# Side-chain swaps in a minibinder for tubulin-specific chaperone A

The target was tubulin-specific chaperone A from Trebouxiaceae algae, a member of a family that assists β-tubulin folding. Its site was a helical surface running from R7, Q8, I11 and K12 through R18, K21 and E22 to L25 and Y26, mixing charged side chains with small nonpolar patches.

Target sequence (possibly one domain of the protein): MADQEIRQVKIKTGSVRRLAKELALYEKEREAEQAKVDRLKADGAEIHDLKHAENVLAEASMMIPDTRQRLQAALGDLKYLVAEVEDNPDVIASEEFAAAKAIIAEMEPLFQ

The starting design, a 72-residue minibinder, met this surface with two helices and the loop between them.

Starting binder: SLKELEEERDRVAGIIKFLEPVKADVENAAEENGFDPDLTRAADELADILISLSRIEGILDRAIKRARAAQQ

Backbone model:
């Protein structure tokens, strides 16, 4: 009984962590592409090169809202699971439960 | 029978153990490929499958415990 609950906690914690990494990657990529667009504008770049850079920026920008929404949903699912299992002594003693509480505390401020 | 329930629970546990490294490999591949949408979706689906299998394992564990108690 506790083993399957601990496994579920571990899996959902991993999903939150993966989506957080994915979001951070897309945000970093958008920042880099925004800086490139800004530089090309300041340098008076040829219109074709500027338009290409703007398209790349738009693609990077499009990934962020969906990924953020998926992260928020995964965080909610993990919080619900933690609440379901937190009266089981074997689960709350586990490293997996501690990791879940830690990632919730780390991620929750992003959605306040 | 109780023995049959225990065998089915053990088969579910075996499937879980088989799929865990598959999910881990797909997750690593997704990250290594810039979170390719298809690899990320496959990892999400594998996570959902493992959650469902874990719930089935727990249901079978409860049924086995009930059956053992009834035999005493």
């Amino acid at each position: 009984m506790a083993d399957q609950e601990i496994r579920q906690v571990k899996i959902k914690t991993g999903s939150v962590r993966r989506l957080a990494k994915e979001l951070a990657l897309y945000e970093k990529e958008r920042e880099a592409e925004q800086a490139k667009v800004d530089r090309l504008k300041a340098d008076g770049a040829e219109i074709h090169d500027l338009k290409h850079a703007e398209n790349v920026l738009a693609e990077a920008s499009m990934m962020i809202p969906d990924t953020r929404q998926r992260l928020q949903a995964a965080l909610g699912d993990l919080k619900y699971l933690v609440a379901e299992v937190e009266d089981n002594p074997d689960v709350i003693a586990s490293e997996e439960f501690a990791a879940a509480k830690a990632i919730i505390a780390e991620m929750e401020p992003l959605f306040q | 029978s109780l023995k049959e329930l225990e065998e089915e629970r053990d088969r579910v546990a075996g499937i879980i153990k088989f799929l865990e490294p598959v999910k881990a490999d797909v997750e690593n591949a997704a990250e290594e490929n810039g979170f390719d949408p298809d690899l990320t979706r496959a990892a999400d689906e594998l996570a959902d499958i493992l959650i469902s299998l874990s719930r089935i394992e727990g249901i079978l564990d409860r049924a086995i415990k009930r059956a053992r108690a009834a035999q005493q």

All structures and binding outcomes here came from computation, with no experimental measurement behind them. Each candidate was compared with the parent sequence, meaning the best design up to that point. Swaps always refer to binder residues.

## Around target R7 and Q8

The first candidate, S54->R in helix 2, was predicted to be severely damaging. The serine had hydrogen-bonded to target R7 and rested against Q8, whereas the arginine version could not be placed on the target with confidence. A long, positive side chain beside R7 may have been repelled, although without a reliable structure that remained an inference.

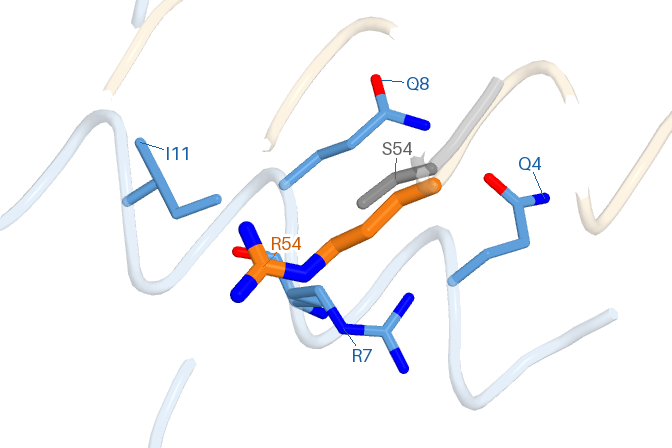
S54->R overlaid on the parent's pose near target Q4, R7, Q8 and I11, with the old side chain gray, the new one orange and target residues blue. In every panel, a dashed line is a polar contact in that particular model; only those that persist from model to model count as bonds in the text.

One position along, R55->Y was predicted to be damaging. Arginine had made a hydrogen bond to target Q8, which the tyrosine only grazed. Binder S54 picked up a hydrogen bond to the backbone of target Q4, but that apparently did not make up for losing a flexible donor able to reach the glutamine.

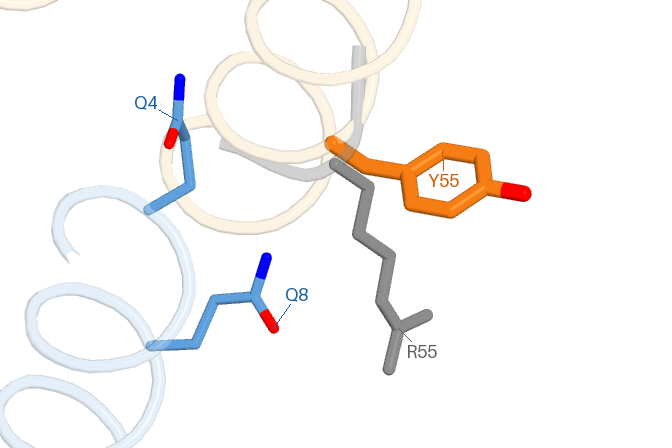
R55->Y beside target Q4 and Q8.

In helix 1, E20->L was predicted to be advantageous. The glutamate had formed a salt bridge with target R7, and leucine hardly touched that residue, so the contacts did not explain the gain. Possibly the bridge was dispensable because binder E57 also paired with R7, while leucine favored the helix. This candidate became the parent sequence.

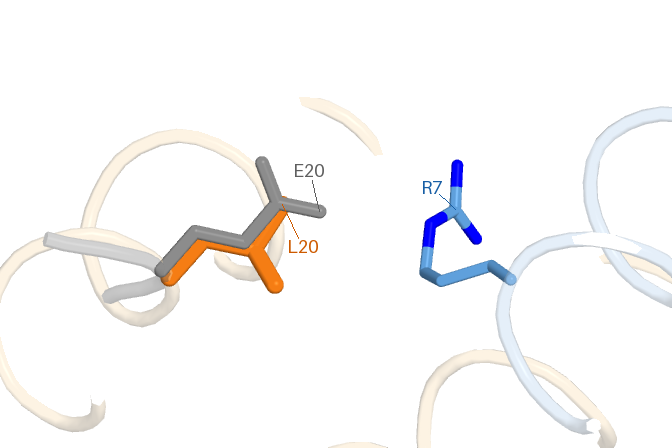
E20->L next to target R7.

The helix 2 pair A43->V + S54->F was predicted to be tolerated, with no net change. Valine pressed against target R18, which alanine had only brushed. Phenylalanine traded the serine's hydrogen bond for packing across target R7, Q8 and I11. Elsewhere, binder P37 and T40 gained packing while I16 and F35 lost some. Position 54 could evidently hold a large side chain, so bulk alone seemed an unlikely explanation for the arginine result. Neither swap was kept.

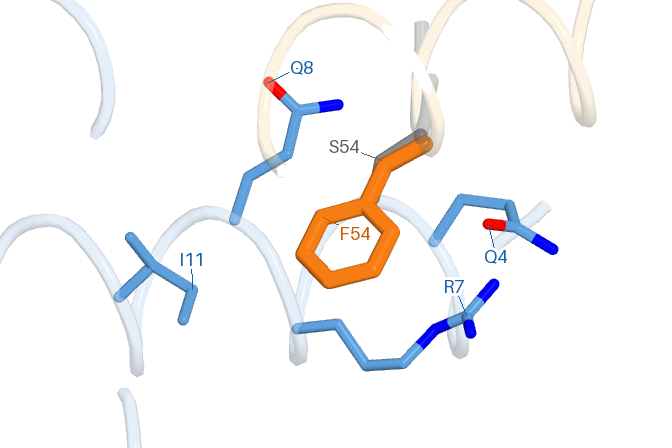
S54->F among target Q4, R7, Q8 and I11.

## Helix 2 along the target's N-terminal stretch

Predictions rated I51->V as tolerated, about level with the parent sequence. Valine lay against the same target residues as isoleucine, Q8, I11 and K12, and salt bridges appeared from binder D48 to target K12 and from binder R55 to target E84. A slightly smaller branched side chain seemed enough to cover this patch, but with no overall gain, isoleucine stayed.

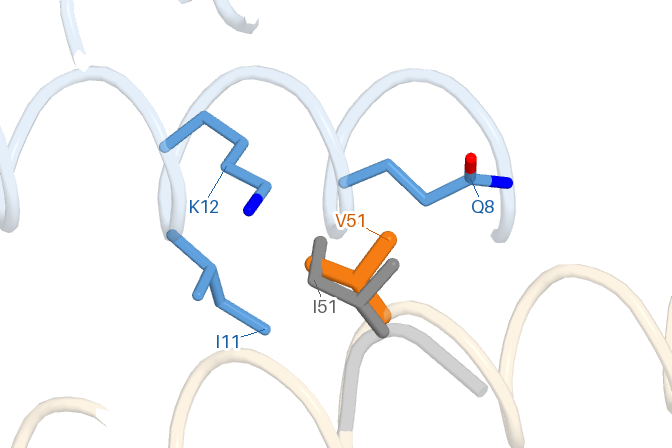
I51->V against target Q8, I11 and K12.

Farther down helix 2, D61->A was predicted to be tolerated, making no real difference. Both aspartate and alanine made only glancing contact with target M1, suggesting that the carboxylate contributed little at this edge. The swap was not adopted.

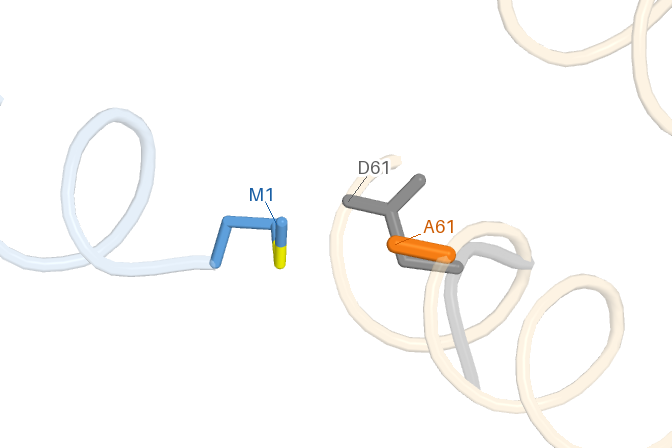
D61->A near target M1.

## Helix 1 against target R7

For I16->V, the predicted verdict was tolerated and essentially unchanged. Valine still packed against target R7, as isoleucine had. Both branch at the β-carbon, and the extra carbon of isoleucine appeared unnecessary for this contact. The parent sequence kept I16.

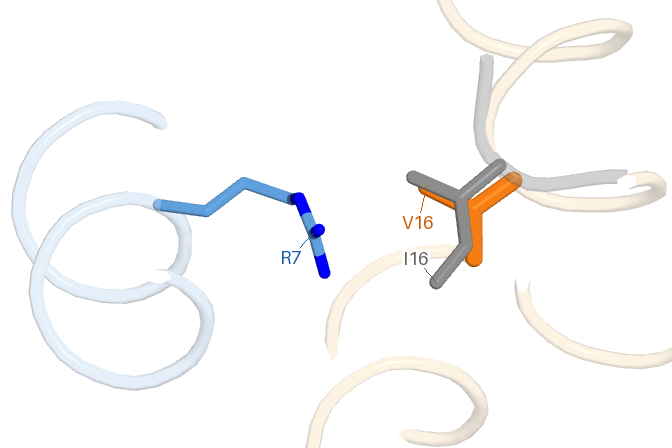
I16->V beside target R7.

At the same position, I16->L was predicted to be damaging. Leucine nearly lost touch with target R7, and the hydrogen bonds from binder S54 to R7 and from binder R55 to target Q8 disappeared. S54 turned to Q8, and binder A43 settled against target R18. Since leucine and isoleucine are isomers and valine had been tolerated, branching close to the backbone probably mattered more than size.

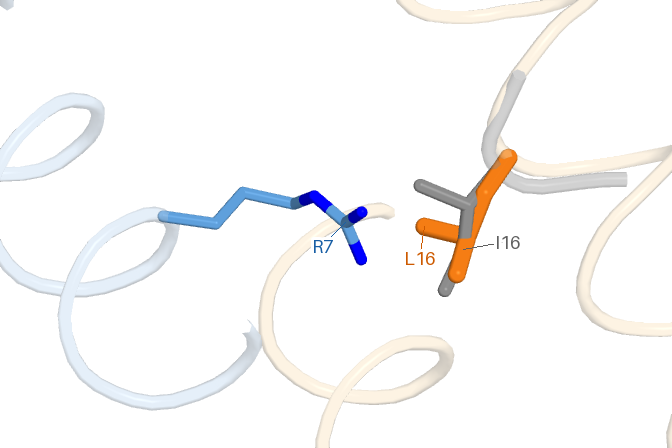
I16->L beside target R7.

## The start of helix 2 and the middle of the site

Near the beginning of helix 2, T40->S was predicted to be advantageous. Threonine had barely reached target E22 and R70, while serine hydrogen-bonded to both. Dropping the methyl group plausibly let the hydroxyl fit between these oppositely charged residues. Binder P37 also packed against target M63, and binder D48 paired with target K12. These gains came despite binder R41 approaching the like-charged R70 and binder F35 leaving target R18. The serine joined L20 in the parent sequence.

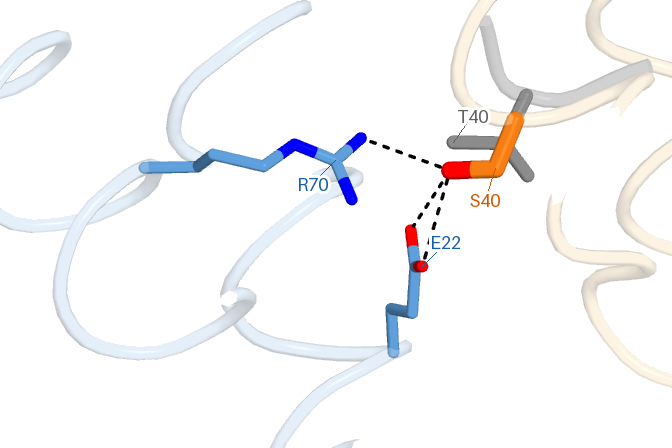
T40->S with target E22 and R70.

Combining S40->I + I51->R in helix 2 was predicted to be highly damaging. No dependable binding arrangement emerged. Isoleucine could not make the serine's hydrogen bonds to target E22 and R70, and arginine put a positive charge on the patch around target Q8 and I11, close to K12. Either swap could have been responsible.

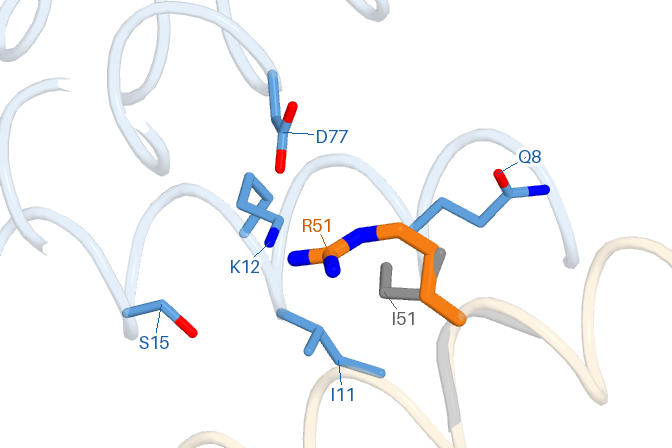
I51->R superimposed on the parent's pose, with target Q8, I11, K12, S15 and D77.

Another helix 2 candidate, R41->W + S54->Q, was predicted to be strongly damaging. Its position on the target was too uncertain to read new contacts from. Tryptophan removed a positive charge near target R70 but added a bulky ring, and glutamine replaced the short serine that had bonded to target R7. Any relief from repulsion did not rescue the pair, and their effects could not be separated.

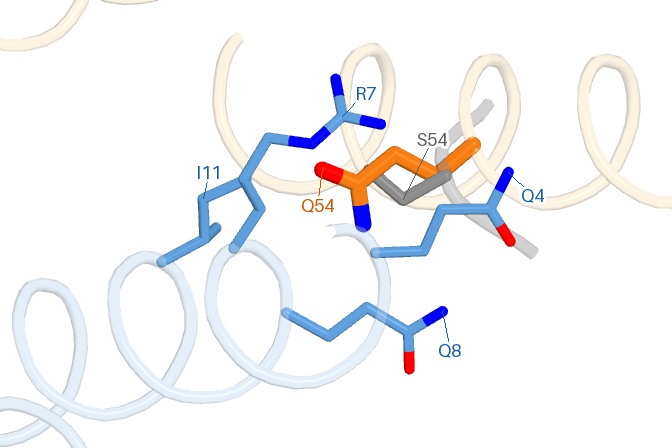
S54->Q near target Q4, R7, Q8 and I11.

## Both helices around target I11 and R18

Helix 1 took I16->L + L20->F, a pairing predicted to be damaging. Phenylalanine packed against target R7 and I11, where L20 had by then only skimmed I11. L16 again pulled away from R7, and the salt bridge from binder D48 to target K12 was lost. Because I16->L had been unfavorable alone in an earlier parent, it was the likelier cause, leaving the value of F20 unresolved.

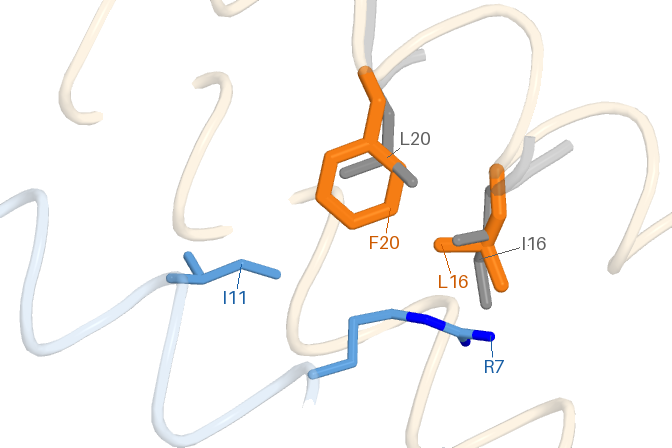
I16->L + L20->F with target R7 and I11.

With one swap in each helix, K23->Y + A47->M was predicted to be very damaging. Both original residues had only lightly touched target I11, with alanine also near S15. Tyrosine now lay against target R18 and methionine against G14 and S15, but the whole binder shifted. Binder F35 lost its packing on target K21 and E22 and its backbone hydrogen bond to Y26, while binder D44 moved near the like-charged E22. The added bulk may have pushed the binder out of register.

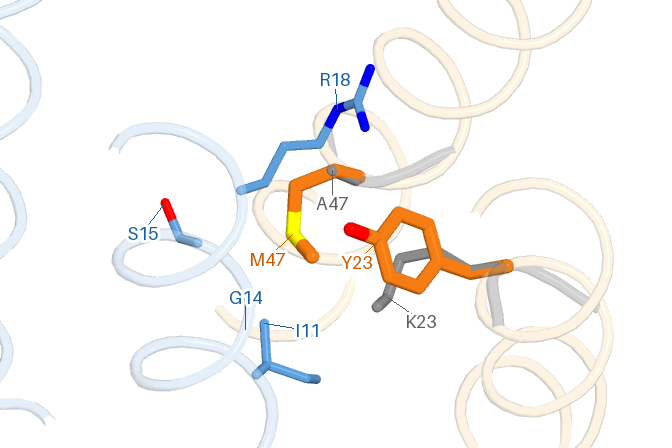
K23->Y + A47->M with target I11, G14, S15 and R18, the old binder overlaid on the new pose.

The prediction for E27->M + R55->F, in helices 1 and 2 respectively, was severely damaging. The complex could no longer be modelled with confidence. Glutamate had packed against target R18 and formed a salt bridge with it, and arginine had hydrogen-bonded to target Q8. Neither nonpolar replacement could supply those polar bonds. This echoed the earlier tyrosine at 55, although the share due to each swap was unknown.

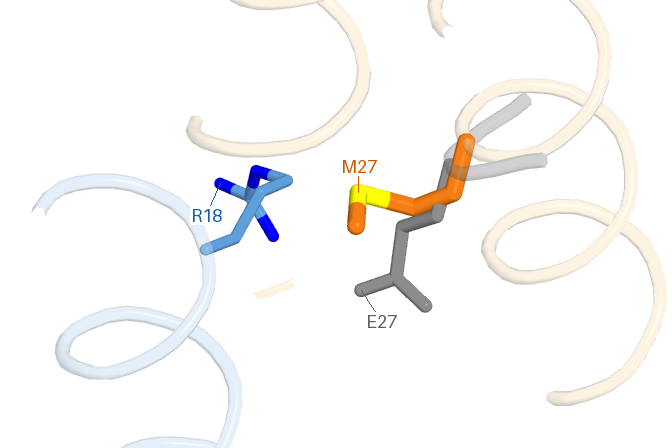
E27->M laid over the parent's pose at target R18.

## The loop and flanking helices

K23->H + G34->P, in helix 1 and the loop, was predicted to be advantageous. Histidine, like lysine, scarcely touched target I11. Glycine had only grazed target L25 and Y26, but proline packed against L25 and made a backbone hydrogen bond to Y26. Binder F35 gave up its own bond to Y26 and moved from target K21 and E22 onto Y26 and E29, while the backbone of binder S40 bonded to target R18.

Proline may have stiffened the loop in a useful shape, and histidine reduced the positive charge facing a basic surface. Neither was tested alone, and both passed into the parent sequence.

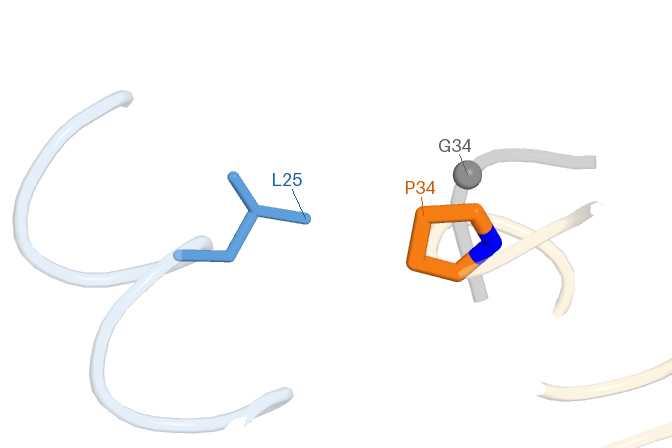
G34->P beside target L25.

In helix 2, P37->M + I51->H was predicted to be heavily damaging. Methionine reached target Y26, M63 and D66, where proline had only brushed M63. Histidine hydrogen-bonded to target Q8 but gave up isoleucine's packing across Q8, I11 and K12. Binder S40 also lost its backbone hydrogen bonds to target R18 and R70. Uncovering the nonpolar patch or disturbing the start of the helix could each have outweighed the new contacts.

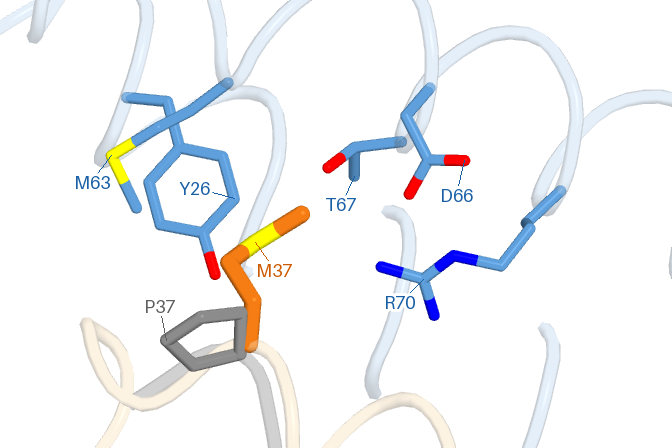
P37->M with target Y26, M63, D66, T67 and R70.

Back in helix 1, I15->A was predicted to be tolerated, with no appreciable effect. Neither side chain made a lasting contact with the target, consistent with a position outside the interface. The swap was not retained.

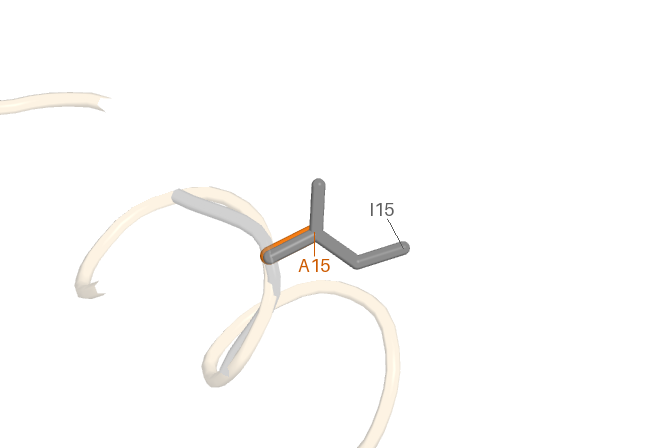
I15->A, with no target residue close enough to be drawn.

## What this surface wanted from a binder

The best design carried E20->L + K23->H + G34->P + T40->S. It was predicted to bind far better than the start, with a confidently modelled interface.

Final binder: SLKELEEERDRVAGIIKFLLPVHADVENAAEENPFDPDLSRAADELADILISLSRIEGILDRAIKRARAAQQ

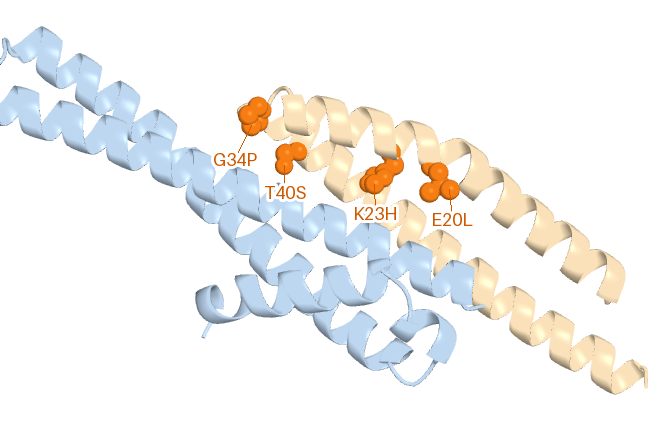
The final complex, with the target pale blue, the binder pale orange and side chains that differ from the start as orange spheres.

The predictions favored acidic binder residues along the target's basic side chains: E57 with R7, D48 with K12, E27 with R18, E31 with K21, and D44 with R18 and R70. These appeared as contacts and were not tested individually, and the preference for leucine at 20 showed that not every salt bridge was worth keeping. Binder R55, finally paired with target E84, fared better than an aromatic replacement.

Between the charges, the models favored β-branched nonpolar residues at binder 16 and 51, against target R7 and the Q8, I11 and K12 patch respectively. They preferred a small hydroxyl at 40 for target R18, E22 and R70, and supported serine at 54 beside target R7. Loop residues P34 and F35 covered target L25 and Y26, with the proline supported only alongside H23.

The predictions argued against leucine at 16, arginine at 54 and tyrosine at 55. Less certainly, because the swaps came in pairs, they also disfavored polar or charged residues at 51, nonpolar residues at 27 or 40, and added bulk at 23 and 47 together.